Interface edits in a minibinder against an Aha1-like domain

The target was an Activator of Hsp90 ATPase homologue 1/2-like C-terminal domain-containing protein from Ktedonobacterales: MPEESVTTPKIELMHIELEVPLNFTPARVFKALTQEIDAWWDKEYSTVKRGKVILEVELGKRLYEDWGHGNGTVFGMVTTVEKDKVLEIEGHLGMDKPAQGLLRFELVAQGTATLLKVTHRATGIIRPYAIHVFAQGWKNLFEVRLPAYLEQQEP

The starting design was a 69-residue minibinder: MRKYTLEQAIDIGEKAAEEYFENNPDKAFDPNSEKAKIAYKLQMMIYKYYTLGRKVDEDEFKSLLEKLQ

A model of the two together, with the target as the first chain:
């Protein structure tokens, strides 16, 4: 009975961690992560084909996809900011609602370079395919696209 | 796979990809495993379909599923 069924779905936990050495200063990496995010974020992850990803780096502001004309969707809210050091965003982050997660960036200075630590912790109804998709998605974004973008922009 | 509807093929593919990684946990994130790449691509197509509401190329999905099985 599709409409009248009552189920008790299993609540799952998900934890993904990456550490990415980047030969750029924490300030340069932080700017790329935030102000420049749409320049390197993969369009395959867009909700709509031409959505633009925007990250407003202020407490209580948003990581969201802009569809134009005042339309869009919020992925999460900025809940911690330490400029050039720590950024935390809480929300569904592209998972099936009402799943919720915390995406944490920590930028550890290593001389003039940065060790970028990315942590995604989530809870909710999380399908097995989502775990693989998100783990590979974060690896693509932070181990491939972000470093390539930074190297391309290096004067 | 020709006899299945797209949604039937997606259900089969979801189970097949999940089973593949259950049976091959060391292959998750292996860039050199062709079957792991196929299983991941199926999962990405399923994510796009259910979570992002995007269309799935039925012929491509069925072809990939046949290669995984």
């Amino acid at each position: 009975m599709p409409e009248e069924s009552v189920t008790t779905p299993k609540i799952e936990l998900m934890h993904i961690e990456l550490e990415v050495p980047l030969n750029f200063t924490p300030a340069r990496v932080f700017k790329a992560l935030t102000q420049e995010i749409d320049a390197w974020w993969d369009k395959e992850y867009s909700t709509v084909k031409r959505g633009k990803v925007i990250l407003e780096v202020e407490l209580g502001k948003r990581l969201y996809e802009d569809w134009g004309h005042g339309n869009g969707t919020v992925f999460g809210m900025v809940t911690t900011v330490e400029k050039d050091k720590v950024l935390e965003i809480e929300g569904h982050l592209g998972m099936d609602k009402p799943a919720q997660g915390l995406l944490r960036f920590e930028l550890v200075a290593q001389g003039t370079a940065t060790l970028l630590k990315v942590t995604h912790r989530a809870t909710g109804i999380i399908r097995p395919y989502a775990i693989h998709v998100f783990a590979q998605g974060w690896k693509n974004l932070f181990e491939v696209r972000l470093p390539a973008y930074l190297e391309q922009q290096e004067p | 796979m020709r006899k299945y509807t797209l949604e039937q093929a997606i259900d089969i593919g979801e189970k097949a990809a999940e089973e593949y990684f259950e049976n091959n946990p060391d292959k998750a994130f292996d860039p050199n495993s062709e079957k792991a790449k196929i299983a991941y691509k199926l999962q990405m197509m399923i994510y796009k379909y259910y979570t992002l509401g995007r269309k799935v190329d039925e012929d491509e999905f069925k072809s990939l599923l046949e290669k995984l099985q």

The site combined a largely helical stretch of the target (R127, P128, Y129, H132, V133, F134, Q136) with its helical E44 and Y45 and its G94 to D96 loop. Binder helix 2 reached across all three parts, helix 1 lay beside target R127 to H132, and the loop between the helices approached target Q136. All structures and outcomes here were computed, and none was verified by measurement.

Trial 1 made F29Y + Q43N + M44K + R54L, and the model suggested much looser binding than for the starting design, the first incumbent. On helix 2, Q43 had hydrogen-bonded to target H132 and M44 had rested against target Y45 and V133. In the loops, F29 had touched target A135 and Q136, and R54 the backbone of target E44. The variant could not be placed reliably. A lysine charge against a hydrophobic patch was one plausible cost.

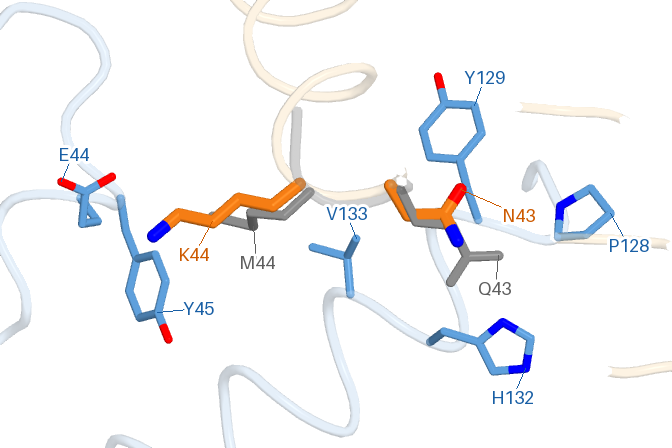
M44K + Q43N laid onto the earlier pose near target Y45, Y129, H132 and V133, with old side chains gray, new ones orange and target residues blue. Here and below, any dashes link polar atoms that lie close in one sampled model; the text counts only contacts that most of the models share.

With F21M in trial 2, predicted binding held about steady. Both side chains lay against target H132 from helix 1, so a flexible hydrophobic group apparently served as well as a ring. The incumbent kept F21.

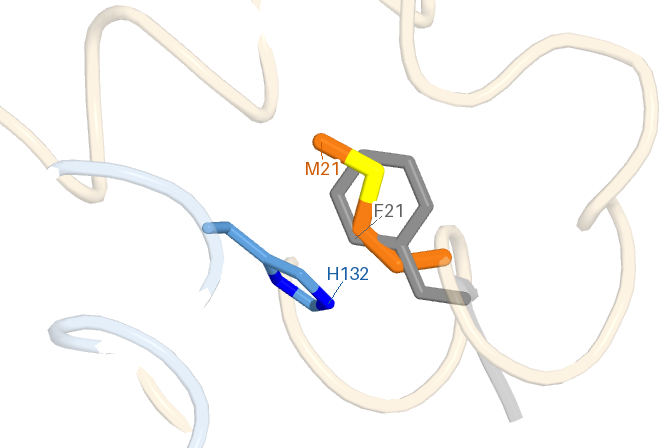
F21M beside target H132.

Trial 3, E14Y + Y40W + Q43V + T51M, was expected to bind far more weakly than the incumbent. E14 on helix 1 had formed a salt bridge with target R127. On helix 2, Y40 had covered target H132, V133 and Q136, while Q43 and T51 had hydrogen-bonded to target H132 and D96, respectively. Lost polar groups or added bulk could have been responsible, but no dependable complex emerged to show which.

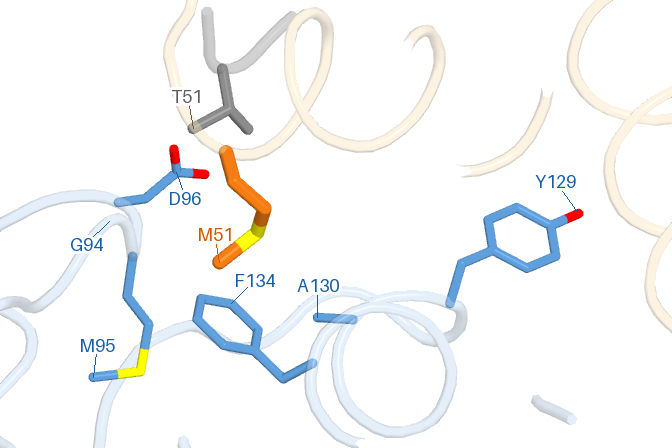
T51M near target G94, M95, D96 and Y129.

For Y40F + M44V + L52K + V56I in trial 4, modeling pointed to much looser binding. L52 on helix 2 had only grazed target residues 44 to 47, and binder loop residue V56 had no lasting contact. That made the missing hydroxyl at 40 and the shorter reach from 44 toward target Y45 the more obvious suspects, although the variant's placement was uncertain.

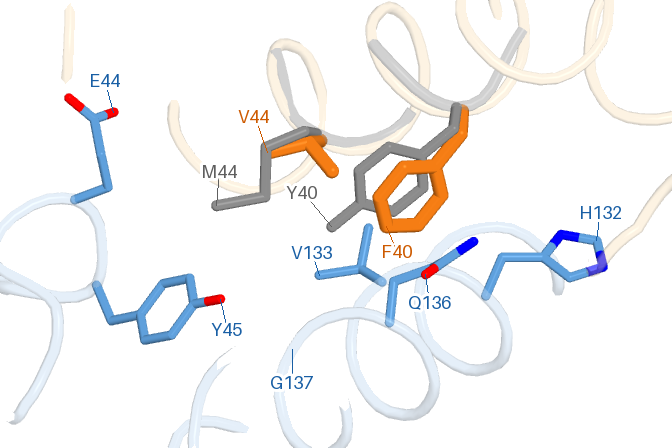
Y40F + M44V laid onto the earlier pose near target Y45, H132, V133 and Q136.

With E14R + Y40R + R54A in trial 5, predicted binding weakened sharply. The edits put a positive charge opposite target R127 and another near target V133, and removed the side chain that had bonded to the backbone of target E44. Charge repulsion was a reasonable guess, with no trustworthy pose to check it against.

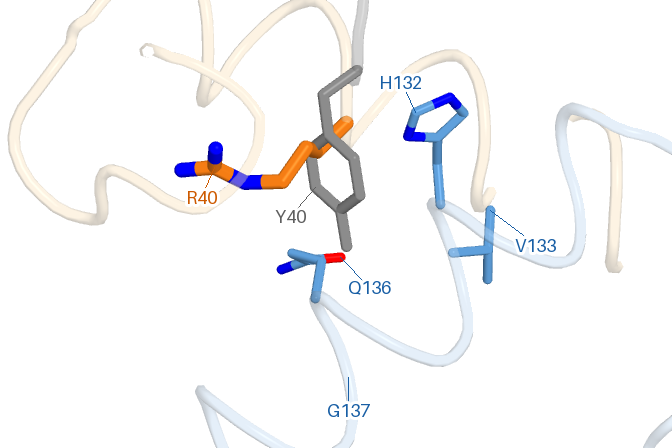
Y40R near target H132, V133 and Q136.

Trial 6, P31L, was expected to bind more tightly than the incumbent. The loop proline had made no steady contact, whereas leucine reached target Q136, which binder F29 stopped touching. The longer side chain probably supplied useful packing, though removing proline may also have relaxed the loop. This variant became the incumbent.

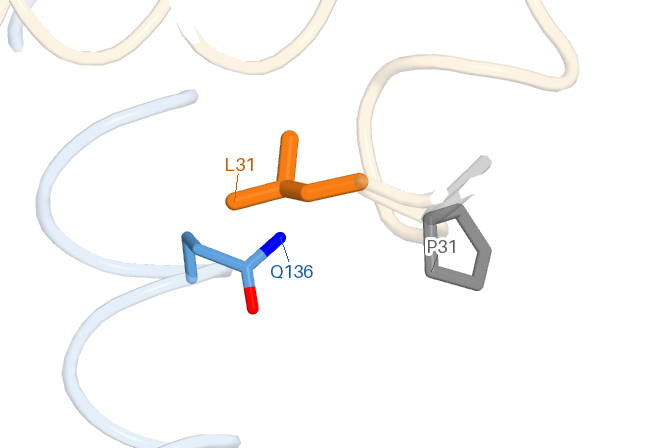
P31L beside target Q136.

Trial 7 made E18L + F29G + Y50E, and the modeled complex suggested tighter binding. On helix 2, Y50 had only brushed target D96 and Y129, but E50 formed a salt bridge with target R127 and a hydrogen bond to target Y129. On helix 1, L18 kept the contact with target P128 and added target Y129, both rings suited to a nonpolar neighbor. G29 gave up packing against target A135, and binder Y47 lost its contact with target Y129. No edit was isolated, and all three entered the incumbent.

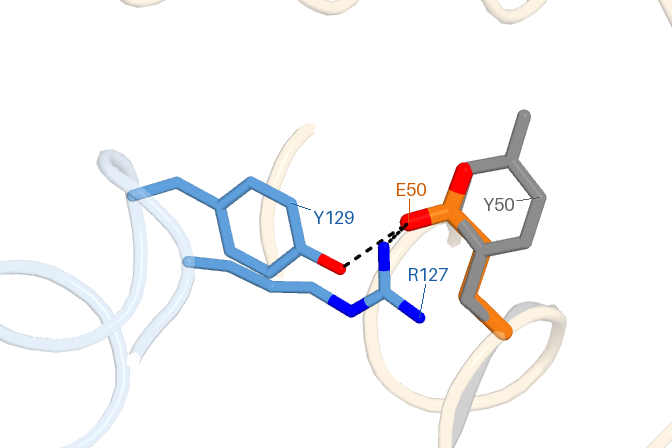
Y50E with target R127 and Y129.

With A28T + K41R + I46T in trial 8, predicted binding weakened. In the loop, the backbone of A28 had hydrogen-bonded to target Q136, whereas T28 merely skimmed target H132. On helix 2, R41 preserved the salt bridge with target E44, and T46 still leaned on target Y129. The lost bond was the visible change, which did not establish it as the cause.

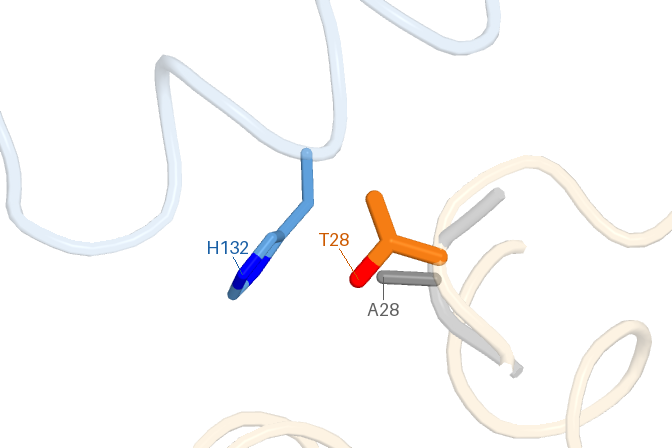
A28T beside target H132.

Trial 9, L31I + Y40V + K48L, was expected to bind far more weakly than the incumbent. L31 and Y40 had both rested against target Q136, and K48 on helix 2 had paired with target E44. The model found no convincing arrangement. Leucine could not supply that salt bridge, and the two beta-branched replacements may have fitted poorly around target Q136.

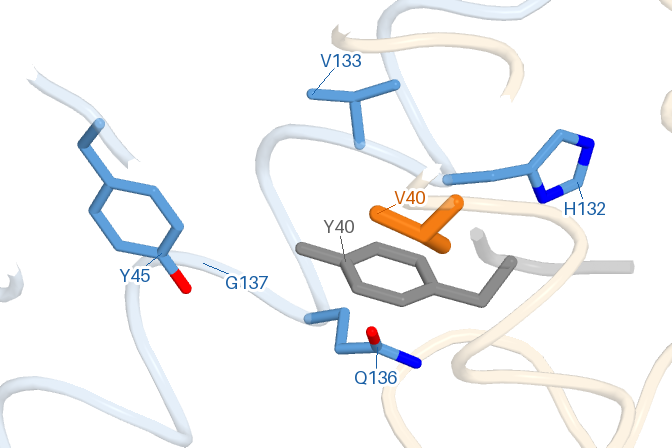
Y40V near target Y45, H132, V133 and Q136.

For E50D in trial 10, the modeled complex suggested looser binding. Aspartate kept the salt bridge with target R127 but lost the hydrogen bond to target Y129, and binder L31 came away from target Q136. Since the charge was unchanged, the reach of glutamate's extra methylene seemed to matter.

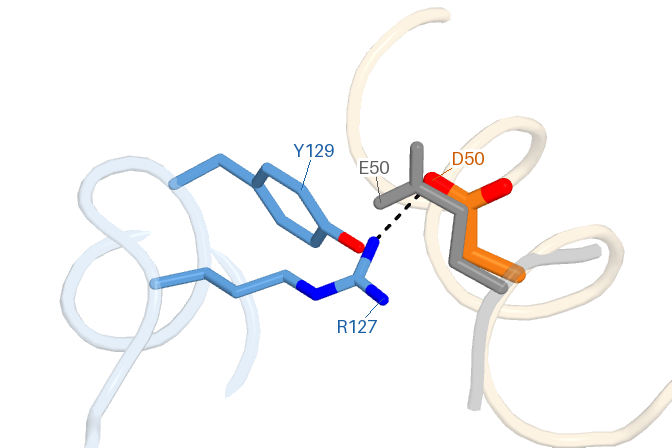
E50D with target R127 and Y129.

With Q43V in trial 11, predicted binding stayed roughly level. Valine remained against target Y129 and traded the hydrogen bond to target H132 for contact with target V133, while binder A28 lost its bond to target Q136. Nonpolar packing apparently compensated. The incumbent kept Q43.

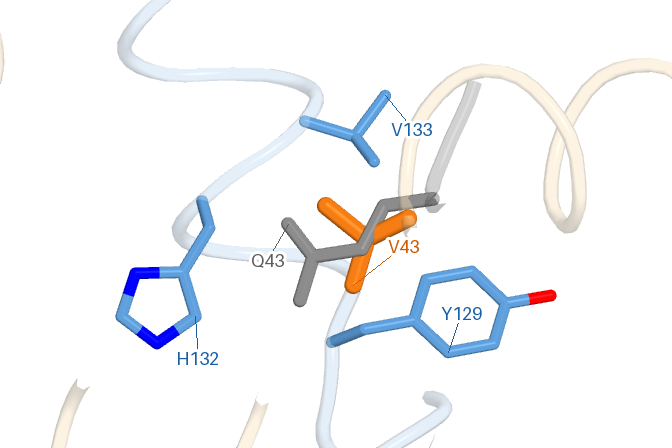
Q43V with target Y129, H132 and V133.

Trial 12, L18D + M44V + I46V + E50K, was expected to bind far more weakly than the incumbent. No reliable pose was obtained, but the old contacts suggested reasons. Lysine reversed the charge facing target R127, aspartate put a charge where leucine had met target P128 and Y129, and the valines shortened side chains that had touched target Y45 and Y129.

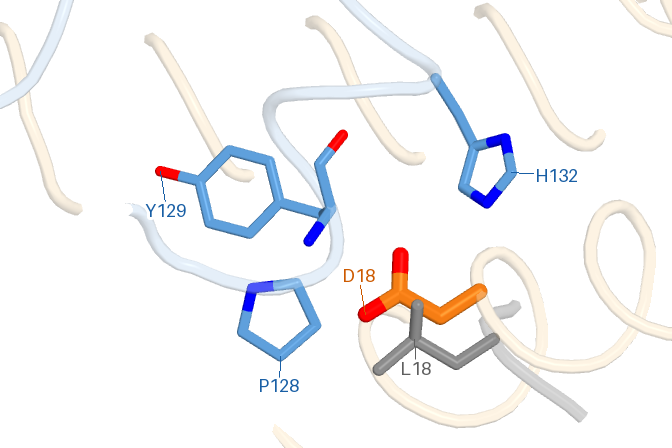
L18D near target P128, Y129 and H132.

For D30N + Q43L + I46V + R54K in trial 13, modeling suggested essentially unchanged binding. N30 lost a faint loop contact with target Q136. L43 touched target Y129 and H132 without a hydrogen bond, and V46 stayed on target Y129. K54 kept arginine's contacts with target S46 and T47 and added a bond to the backbone of target E44. Target Y129 gained contacts with binder Y47 and T51 but lost its bond to binder E50. Gains and losses may have canceled, and nothing was kept.

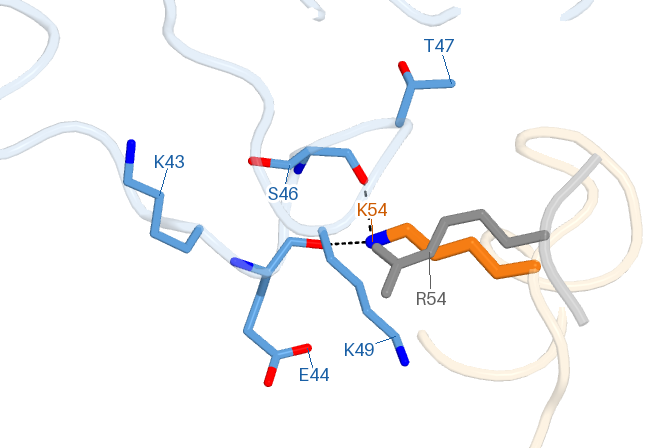
R54K near target E44, S46 and T47.

With A28T alone in trial 14, predicted binding held about steady. T28 lost the backbone bond to target Q136 and settled against target H132. The loss in trial 8 therefore probably involved K41R, I46T or the combination. A28 stayed.

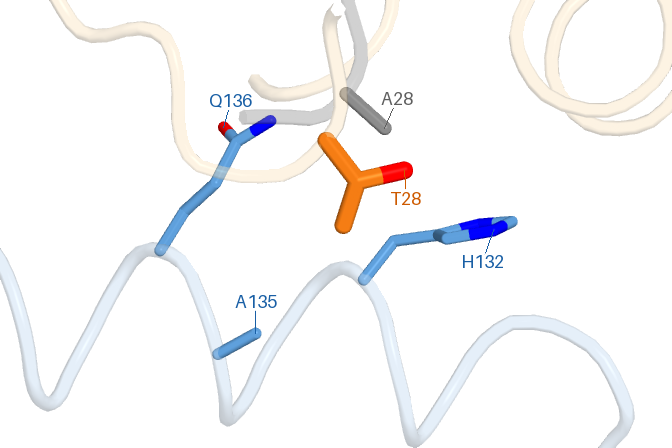
A28T near target H132, A135 and Q136.

Trial 15, Y40N + Q43L + M44F + I46T, was expected to bind more tightly than the incumbent. N40 added a hydrogen bond to target Q136, which tyrosine had only touched, and binder F44 spread from target Y45 onto target E44. L43 and T46 kept contact with target Y129, which gained packing from binder Y47 and a hydrogen bond from binder T51. Together these apparently outweighed the missing bond from position 43 to target H132 and the contacts lost by binder L18, A28 and K48. All four edits entered the incumbent.

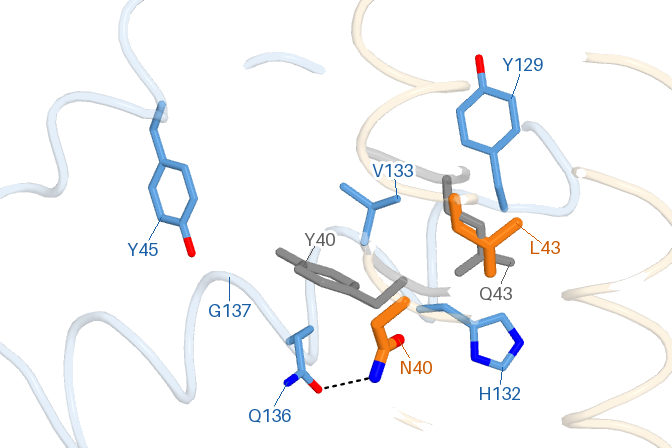
Q43L + Y40N near target Y129, H132, V133 and Q136.

For L43A + F44L + R54N in trial 16, the modeled complex suggested much looser binding. Packing from binder positions 43 and 44 against target Y129, H132, E44 and Y45 faded, as did the bond from R54 to the backbone of target T47. Binder T51 also lost its bond to target Y129. The smaller side chains probably fell short of the surface.

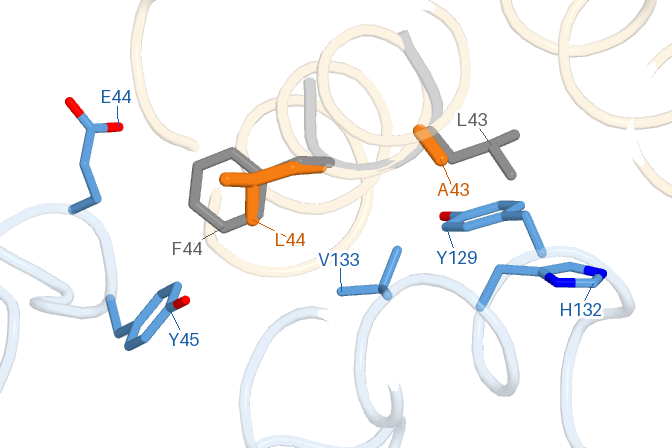
F44L + L43A near target E44, Y45, Y129 and V133.

The best design, from trial 15, carried E18L + F29G + P31L + Y40N + Q43L + M44F + I46T + Y50E and was predicted to bind far better than the start: MRKYTLEQAIDIGEKAALEYFENNPDKAGDLNSEKAKIANKLLFMTYKYETLGRKVDEDEFKSLLEKLQ

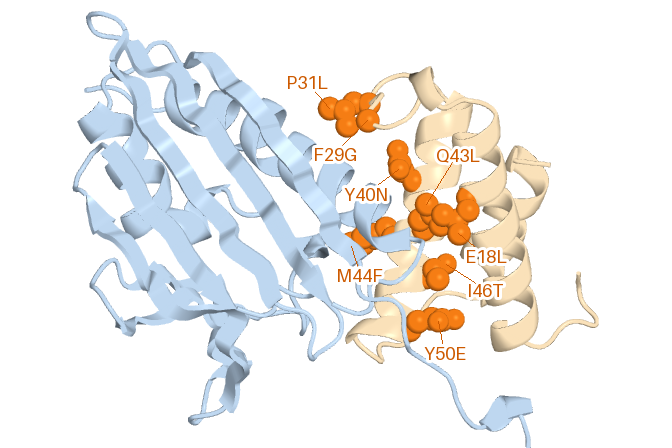
The final complex, with the target pale blue, the binder pale orange and side chains that differ from the start as orange spheres.

The predictions favored an interface carried by binder helix 2, with substantial, largely nonpolar side chains at its center: L43 against target Y129 and H132, F44 against target Y45, and the unedited Y47 against target Y129, V133 and F134. Around these they favored matched polar groups: N40 for target Q136, K41 and K48 for target E44, T51 for target D96, and glutamate over aspartate at 50 for target R127. Outside that helix, they favored leucines at 18 and 31 for target P128 and Q136, and a long basic residue at 54 for the backbone near target T47. Only the preferences at 31 and 50 were supported by single edits. The combinations they argued against put positive charge opposite target R127, placed charges on nonpolar patches, or shrank several contacting side chains at once with no larger one added.